# Designing a minibinder for an Emiliania huxleyi OTU domain

The binder covers a mixed surface on an OTU domain-containing protein from Emiliania huxleyi: a loop that runs from hydrophobic residues into an acidic stretch, the neighboring helices, and part of a sheet. The 73-residue minibinder meets this surface with helices 1 and 3.

Target sequence: MANFARSLRLSGLKLFEVERDGNCFFRAIATGLGEHQGCHASYRERVVSHMEAHPDDYTPFLTFGEGDEEDDADFEQYLSRMRRDGEWAGQPELLAAVQALRVHLVVYQEERPSYRIECADKAAGCVRVSYHDGEHYNAVL

Starting binder sequence: MKKRFFRQLKKLIKQVRKSGDERVEEILKEYEGYGIYKEGDNWVVDDEATEDEIPIIEPAFVKLAQLYLKLRK

In silico complex, binder last:
């Protein structure tokens, strides 16, 4: 972590640590958009509402009721689960955040290349997050 | 949880490969050996894929998903 934070600073960026909980992606997004990380719930709702409004954009790569009794029965149940406080965001939610919030998203990683999820609007602003150990997001300002 | 990611990835690969677009194959080849491999003409998600591979291959998911959405229109 210290070397990662230093590497960001040398690039003119700043690591901002958010609460380590299941809301951390949405806390990082809120922070990256200039709001307090406590605003995470409104960003979760915006993302999930976007997915709800565009089922054909997400259901082709979501799984329901197959091979695991803990799988959601359908898309409605997936969205209901994803609306719960503390539910971890996955790659579908990262994509939905880009689309719903109309921002480019850059994901920095320790000892792995960063990657981008680009908004269709090339003039969109950019939100930066860091991803740690496959389980935690922080903001990059 | 981790098994959900690989099931979603498997479904996405199947969906996006229907297009026949060479960019799909280029993306998959970039991540070959990190939980996926090619067996004949089929891309397979490795049953023995580990949690360590998830952060490595996660970028492939969004690359393929965005490509799928572009090709579908």
């Amino acid at each position: 972590m210290a070397n990662f934070a230093r590497s960001l600073r040398l690039s003119g960026l700043k690591l901002f640590e958010v609460e380590r909980d299941g809301n951390c992606f949405f806390r990082a997004i809120a922070t990256g958009l200039g709001e307090h990380q406590g605003c995470h719930a409104s960003y979760r709702e915006r993302v999930v509402s976007h997915m709800e409004a565009h089922p054909d954009d997400y259901t082709p790569f979501l799984t329901f009721g197959e091979g695991d009794e803990e799988d959601d029965a359908d898309f409605e149940q997936y969205l209901s689960r994803m609306r719960r406080d503390g539910e971890w965001a996955g790659q579908p939610e990262l994509l939905a955040a880009v689309q719903a919030l109309r921002v480019h998203l850059v994901v920095y990683q320790e000892e792995r290349p960063s990657y981008r999820i680009e908004c269709a609007d090339k003039a969109a602003g950019c939100v930066r997050v860091s991803y740690h150990d496959g389980e935690h997001y922080n903001a990059v300002l | 949880m981790k098994k959900r990611f690989f099931r979603q990835l498997k479904k996405l690969i199947k969906q996006v490969r229907k297009s026949g677009d060479e960019r799909v194959e280029e993306i998959l080849k970039e991540y070959e050996g990190y939980g996926i491999y090619k067996e004949g003409d089929n891309w397979v998600v490795d049953d023995e894929a580990t949690e360590d591979e998830i952060p490595i291959i996660e970028p492939a998911f969004v690359k393929l998903a965005q490509l799928y959405l572009k090709l579908r229109k």

All structures and binding effects here are computed, not measured in a laboratory. Each trial is compared with the parent sequence, the best design so far, and only improvements are carried forward.

## Helix 3 and the surface around target D57

Trial 1. In this binder, R72K does not alter predicted binding. Like arginine, lysine at this helix 3 position forms a salt bridge with target D57 and a hydrogen bond to the backbone of target D56, so the two positive side chains appear interchangeable.

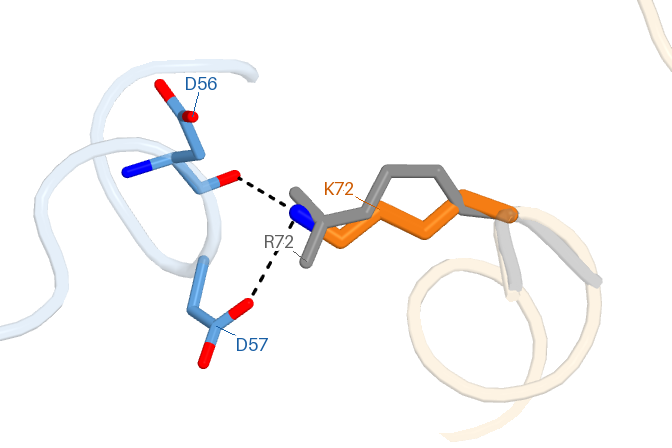
R72K beside target D56 and D57, with the old side chain gray, the new one orange and target residues blue. Here and below, any dashes link polar atoms that lie close in one sampled model; only those that persist from model to model count as bonds in the text.

Trial 2. Introduced into the parent sequence, L69W tightens predicted binding. Leucine on helix 3 touches only target D57. Tryptophan lies against target D57, Y58, F61, L95 and Q99 and hydrogen-bonds to the D57 backbone. Its broad ring probably fills a partly hydrophobic space that leucine cannot span, while also supplying an NH donor. L69W is carried forward.

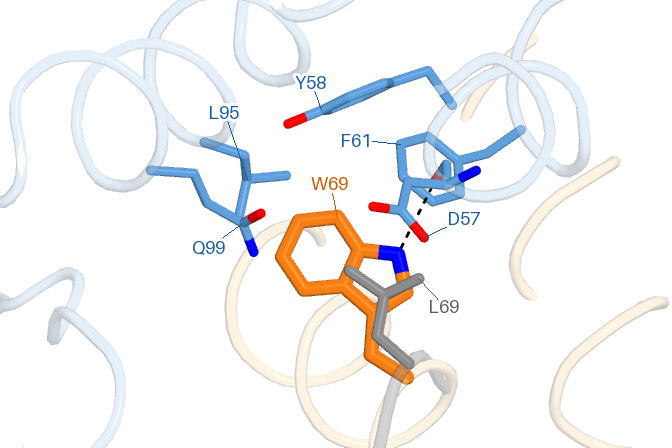
L69W with target D57, Y58, F61, L95 and Q99.

## The charged edges

Trial 3. With D52Q/P59M, both on helix 3, modelled target engagement is comparable to the parent sequence. Binder D52 only grazes target R112, whereas Q52 hydrogen-bonds to it through its own backbone, and packing on that arginine shifts from binder I56 to P55. Methionine rests on target Y115 as proline does. Together these rearrangements bring no evident advantage.

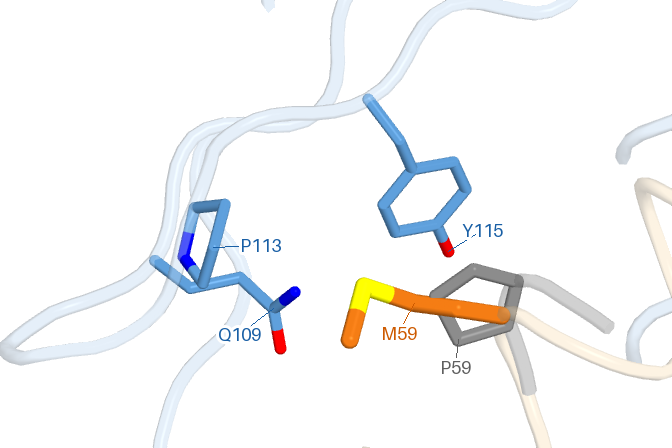
P59M with target Q109, P113 and Y115.

Trial 4. For R7K, predicted affinity is flat. In the parent sequence, this helix 1 arginine touches target T63 and pairs with target D71. Lysine keeps both contacts and adds a salt bridge to target D68. Water competes for surface charges, which may explain why the extra pair counts for little.

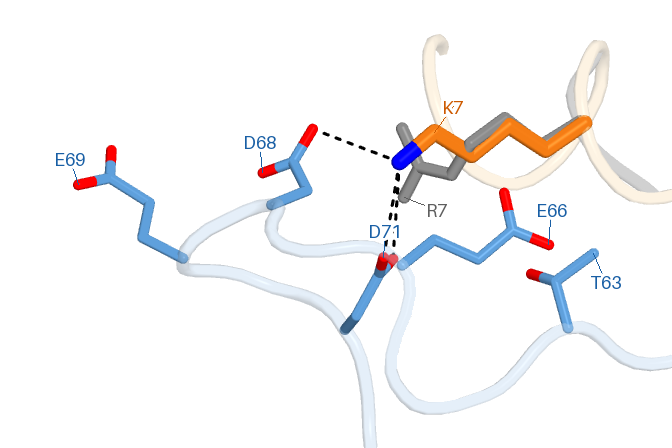
R7K with target T63, E66, D68, E69 and D71.

Trial 5. P55R leaves the binder's predicted binding unchanged. The helix 3 proline only brushes target Q109, R112, Y131 and G134. Arginine settles against target D133 and G134 but brings its positive charge near target R112, so repulsion may offset the added packing.

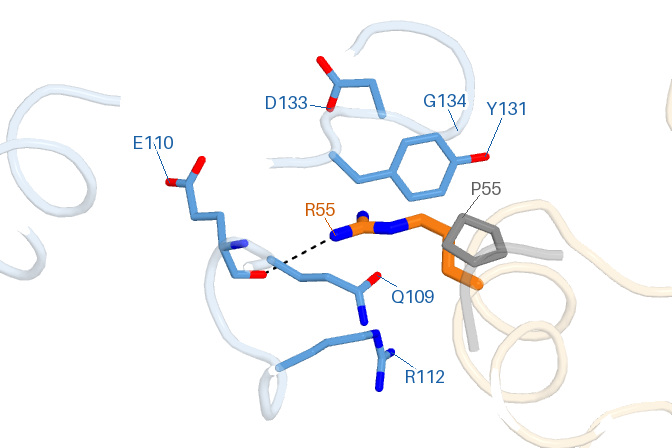
P55R with target Q109, E110, R112, Y131, D133 and G134.

## Helix 3 against target D57 and R112

Trial 6. Made in the parent sequence, W69S loosens predicted binding. Serine has no lasting contact with the target, giving up the ring's packing and its hydrogen bond to the target D57 backbone. Binder K11 also loses contact with target T63. Alongside the leucine result, this suggests that position 69 needs bulk and reach. W69 stays.

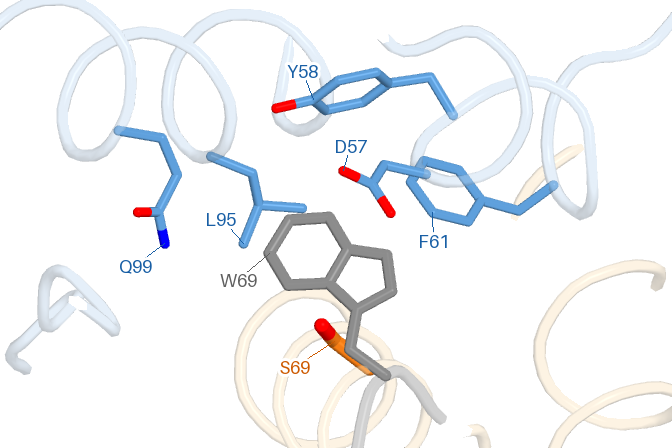
W69S with target D57, Y58, F61, L95 and Q99.

Trial 7. R72E gives computed target engagement similar to the parent sequence. Glutamate loses the arginine's hydrogen bond to target D56 and its packing and salt bridge with target D57. Since even charge reversal is tolerated, those contacts probably contribute little.

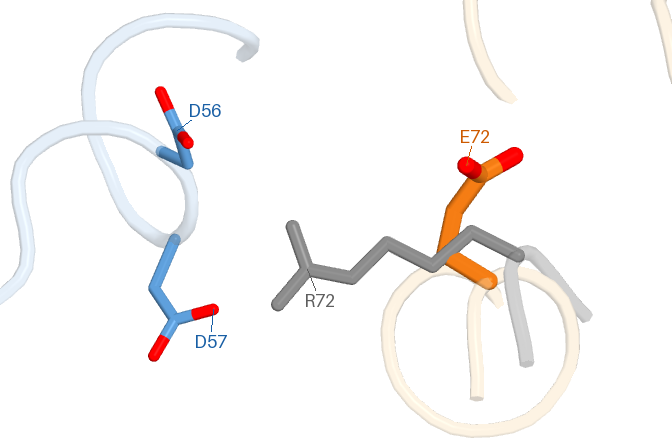
R72E with target D56 and D57.

Trial 8. Expected affinity stays level with R72I. Isoleucine also gives up the contacts with target D56 and D57, while binder Y68 takes the place of K11 against target F61. Positive, negative and nonpolar side chains all fare alike at position 72.

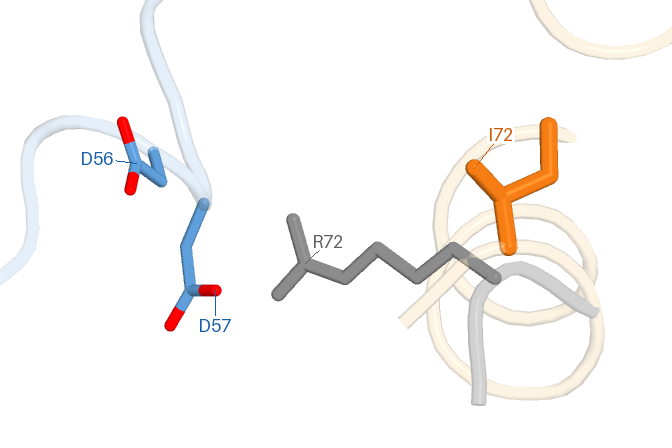
R72I with target D56 and D57.

Trial 9. In this binder, I56Y makes no clear difference to predicted binding. Both side chains lean from helix 3 onto target R112, and the larger ring finds no new partner. Elsewhere, binder P55 gains contact with target R112, and binder Y68 again replaces K11 against target F61.

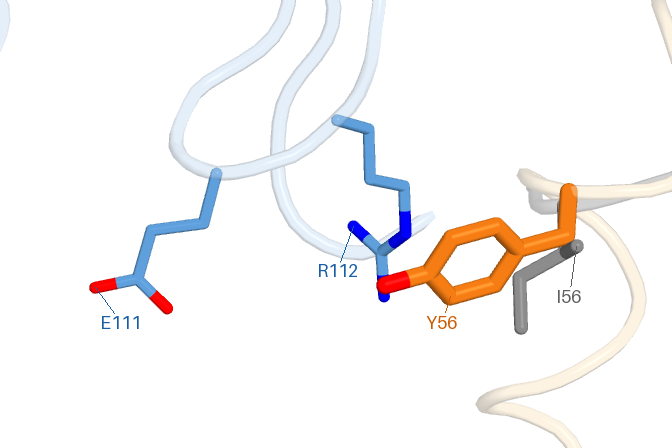
I56Y with target E111 and R112.

## The hydrophobic center and adjoining strand

Trial 10. Placed in the parent sequence, L12K greatly weakens predicted binding. Leucine on helix 1 sits against target F61. Lysine still reaches that ring, but probably pays heavily for bringing a charge into nonpolar surroundings. Binder R4 also loses contact with target R81, and the backbone of binder E58 loses its hydrogen bond to target Q91.

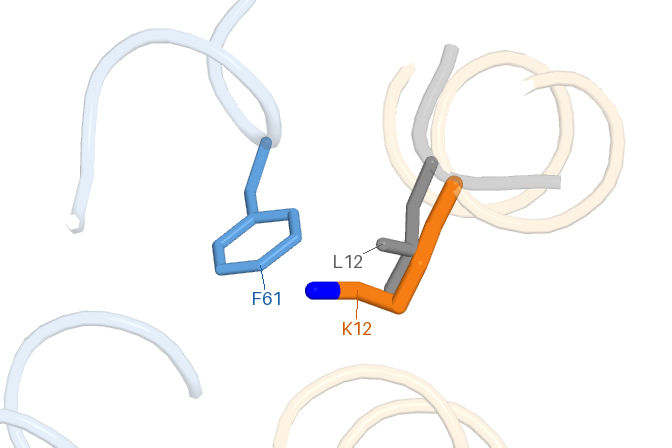
L12K with target F61.

Trial 11. With L12P, modelled target engagement falls far below the parent sequence. Proline also touches target F61, but it lacks a backbone NH and may distort helix 1. Consistent with that, binder R4 and Q8 lose their packing on target R81 and L62, and binder K11 loses its hydrogen bond to target T59. Position 12 seems to need a residue that is both nonpolar and suited to a helix.

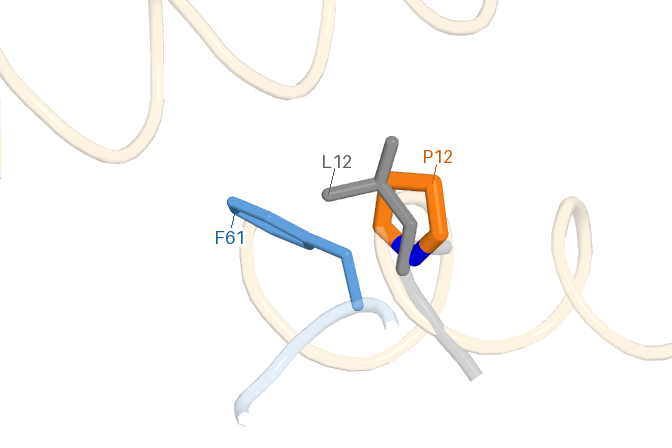
L12P with target F61.

Trial 12. For K11W/F61S, predicted affinity is sharply down. Binder K11 on helix 1 hydrogen-bonds to the backbone of target T59 and L62 and lies along target P60 through T63; tryptophan keeps only the P60 contact. On helix 3, serine trades binder F61's packing against target F61, Q91, P92 and L95 for a hydrogen bond to Q91. Either loss could be costly, and this trial cannot separate them.

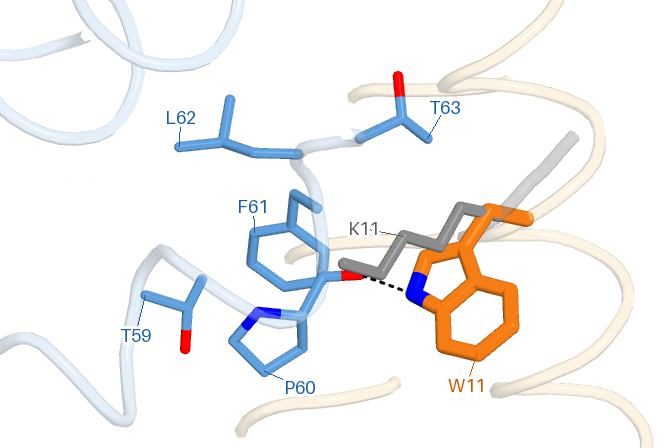
K11W with target T59, P60, F61, L62 and T63.

Trial 13. Q15I/A65V does not shift this binder's predicted binding. Position 15 on helix 1 still touches target P60, and position 65 on helix 3 still meets target F61 and L95. The more hydrophobic side chains reach no new partners, and some contacts elsewhere lapse, including that of binder K11 with target T63.

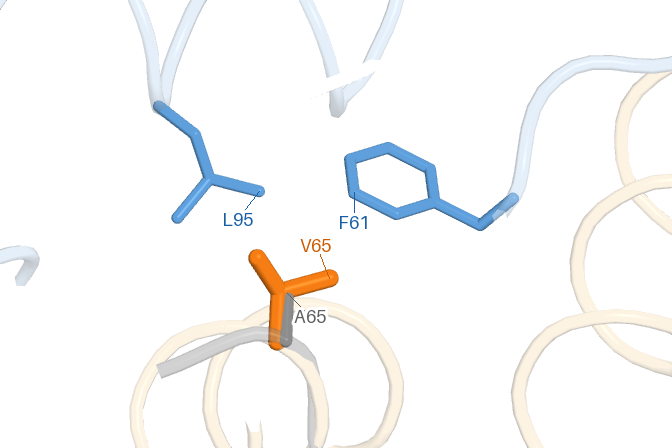
A65V with target F61 and L95.

Trial 14. Built into the parent sequence, Q15N/V62A strengthens predicted binding. The shorter asparagine replaces glutamine's packing on target P60 with a hydrogen bond to its backbone. On helix 3, valine touches target I117, whereas alanine meets both Y115 and I117, and binder Q66 gains a hydrogen bond to the target R116 backbone. The smaller residue may let the helix settle closer to the strand, although neither change is tested alone. The gain comes despite lost contacts from binder R4 to target R81 and from the binder E58 backbone to target Q91. Both changes are carried forward.

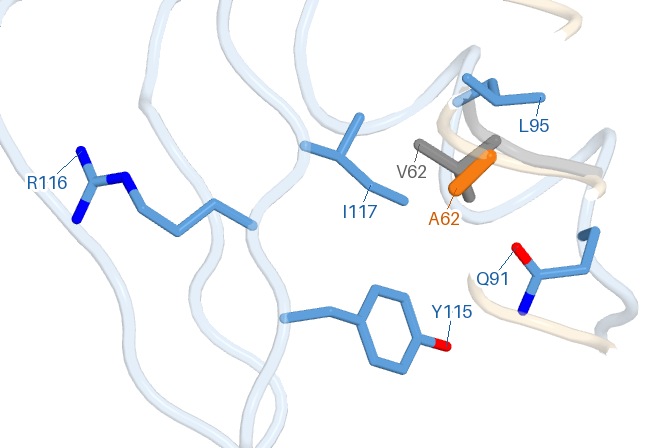
V62A with target Q91, L95, Y115, R116 and I117.

## Helix 1 and the acidic loop

Trial 15. K3R/R7K yields computed target engagement on a par with the parent sequence. Neither side chain at binder position 3 holds a target contact. K7 again adds a salt bridge to target D68, and binder R4 regains contact with target R81, without apparent benefit.

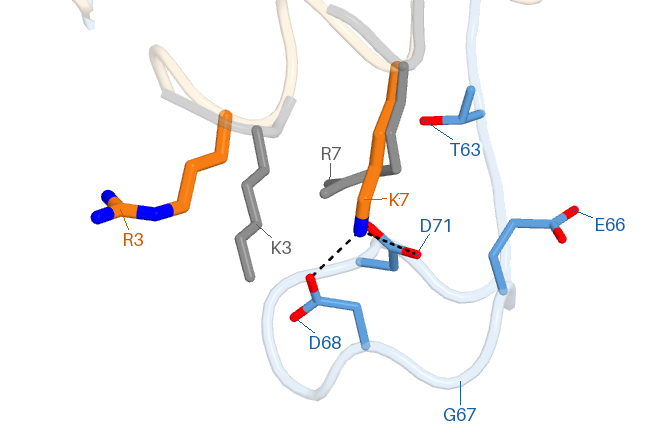
K3R/R7K with target T63, E66, G67, D68 and D71.

Trial 16. With K3R alone, expected affinity holds steady. The change preserves the positive charge, and arginine, like lysine, finds no stable partner on the target.

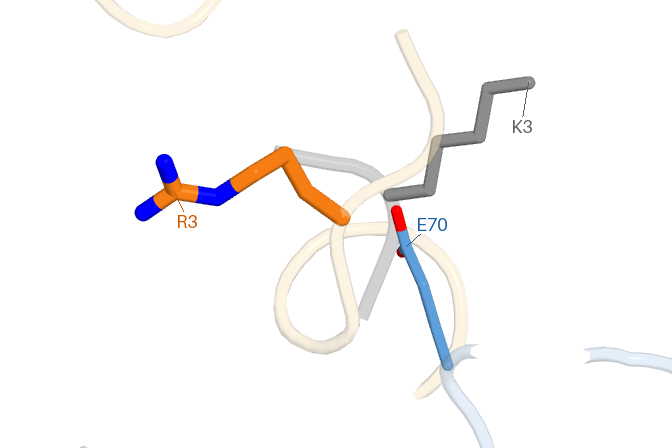
K3R with target E70.

Trial 17. In this binder, R7N leaves predicted binding about the same. Asparagine stays against target T63 but loses the salt bridge to target D71. Neither adding nor removing a charge pair at position 7 seems to matter much.

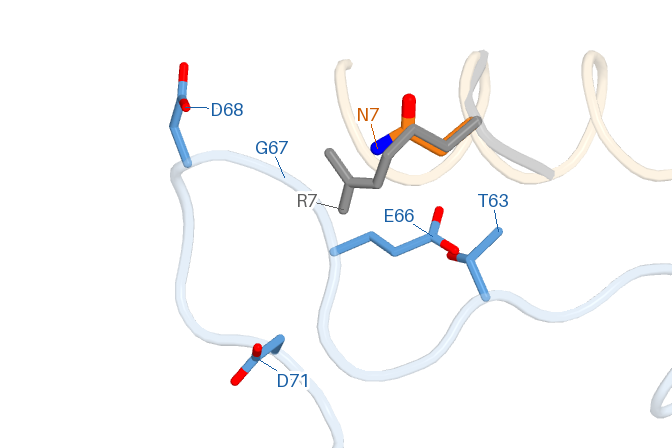
R7N with target T63, E66, G67, D68 and D71.

## Helix 3 and the strand tyrosines

Trial 18. Added to the parent sequence, E58M/K63Y preserves predicted binding. Methionine loses glutamate's hydrogen bond to target Y131 but keeps the packing on Q91 and Y131, reaches target Y115, and bonds to Q91 through its own backbone. Binder Y63 also meets target Y115, where lysine has no persistent contact. Binder F5, Q8 and P55 gain contacts too, so the contacts alone do not explain the unchanged result.

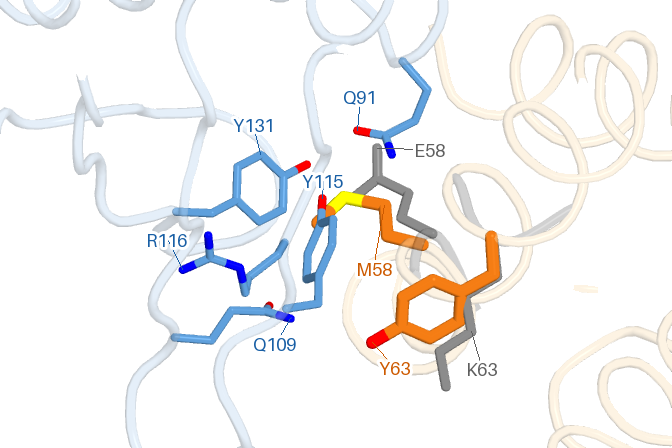
E58M/K63Y with target Q91, Q109, Y115, R116 and Y131.

Trial 19. With K63Y alone, modelled target engagement remains close to the parent sequence. Tyrosine again adds contact with target Y115, suggesting that this aromatic pairing offers little by itself.

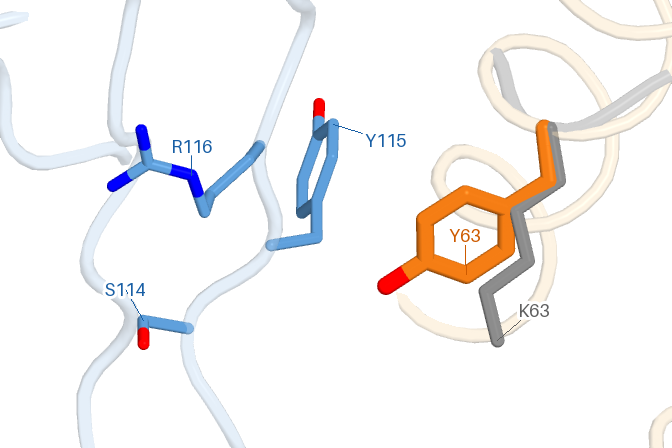
K63Y with target S114, Y115 and R116.

## The whole interface

The best design carries Q15N/V62A/L69W. It is predicted to bind better than the starting sequence, and its interface is modelled with confidence.

Final binder sequence: MKKRFFRQLKKLIKNVRKSGDERVEEILKEYEGYGIYKEGDNWVVDDEATEDEIPIIEPAFAKLAQLYWKLRK

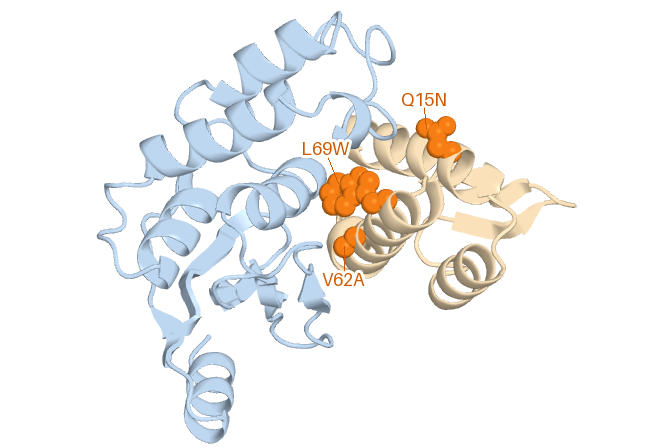
The final complex, with the target pale blue, the binder pale orange and the side chains changed by Q15N/V62A/L69W as orange spheres.

The predictions favor a binder that surrounds target F61 with well-fitted nonpolar groups. The clearest preferences are a large aromatic side chain at binder position 69, where tryptophan outperforms leucine and serine, and a helix-compatible hydrophobic residue such as leucine at position 12. They also favor keeping binder K11, which hydrogen-bonds to the target loop backbone, together with the aromatic binder F61, and combining a short hydrogen-bonding side chain at position 15 with a small one at 62. In both cases the evidence applies to the pair.

The changes to avoid are lysine or proline at binder position 12, a small polar residue at 69, and the combination K11W/F61S. Binder positions 3, 7, 52, 55, 56, 58, 59, 63, 65 and 72 tolerate the changes tried, some only tested in pairs, without predicted gain. On this surface, the predictions favor a close fit at the hydrophobic center and hydrogen bonds to the nearby target backbone over extra salt bridges at the rim.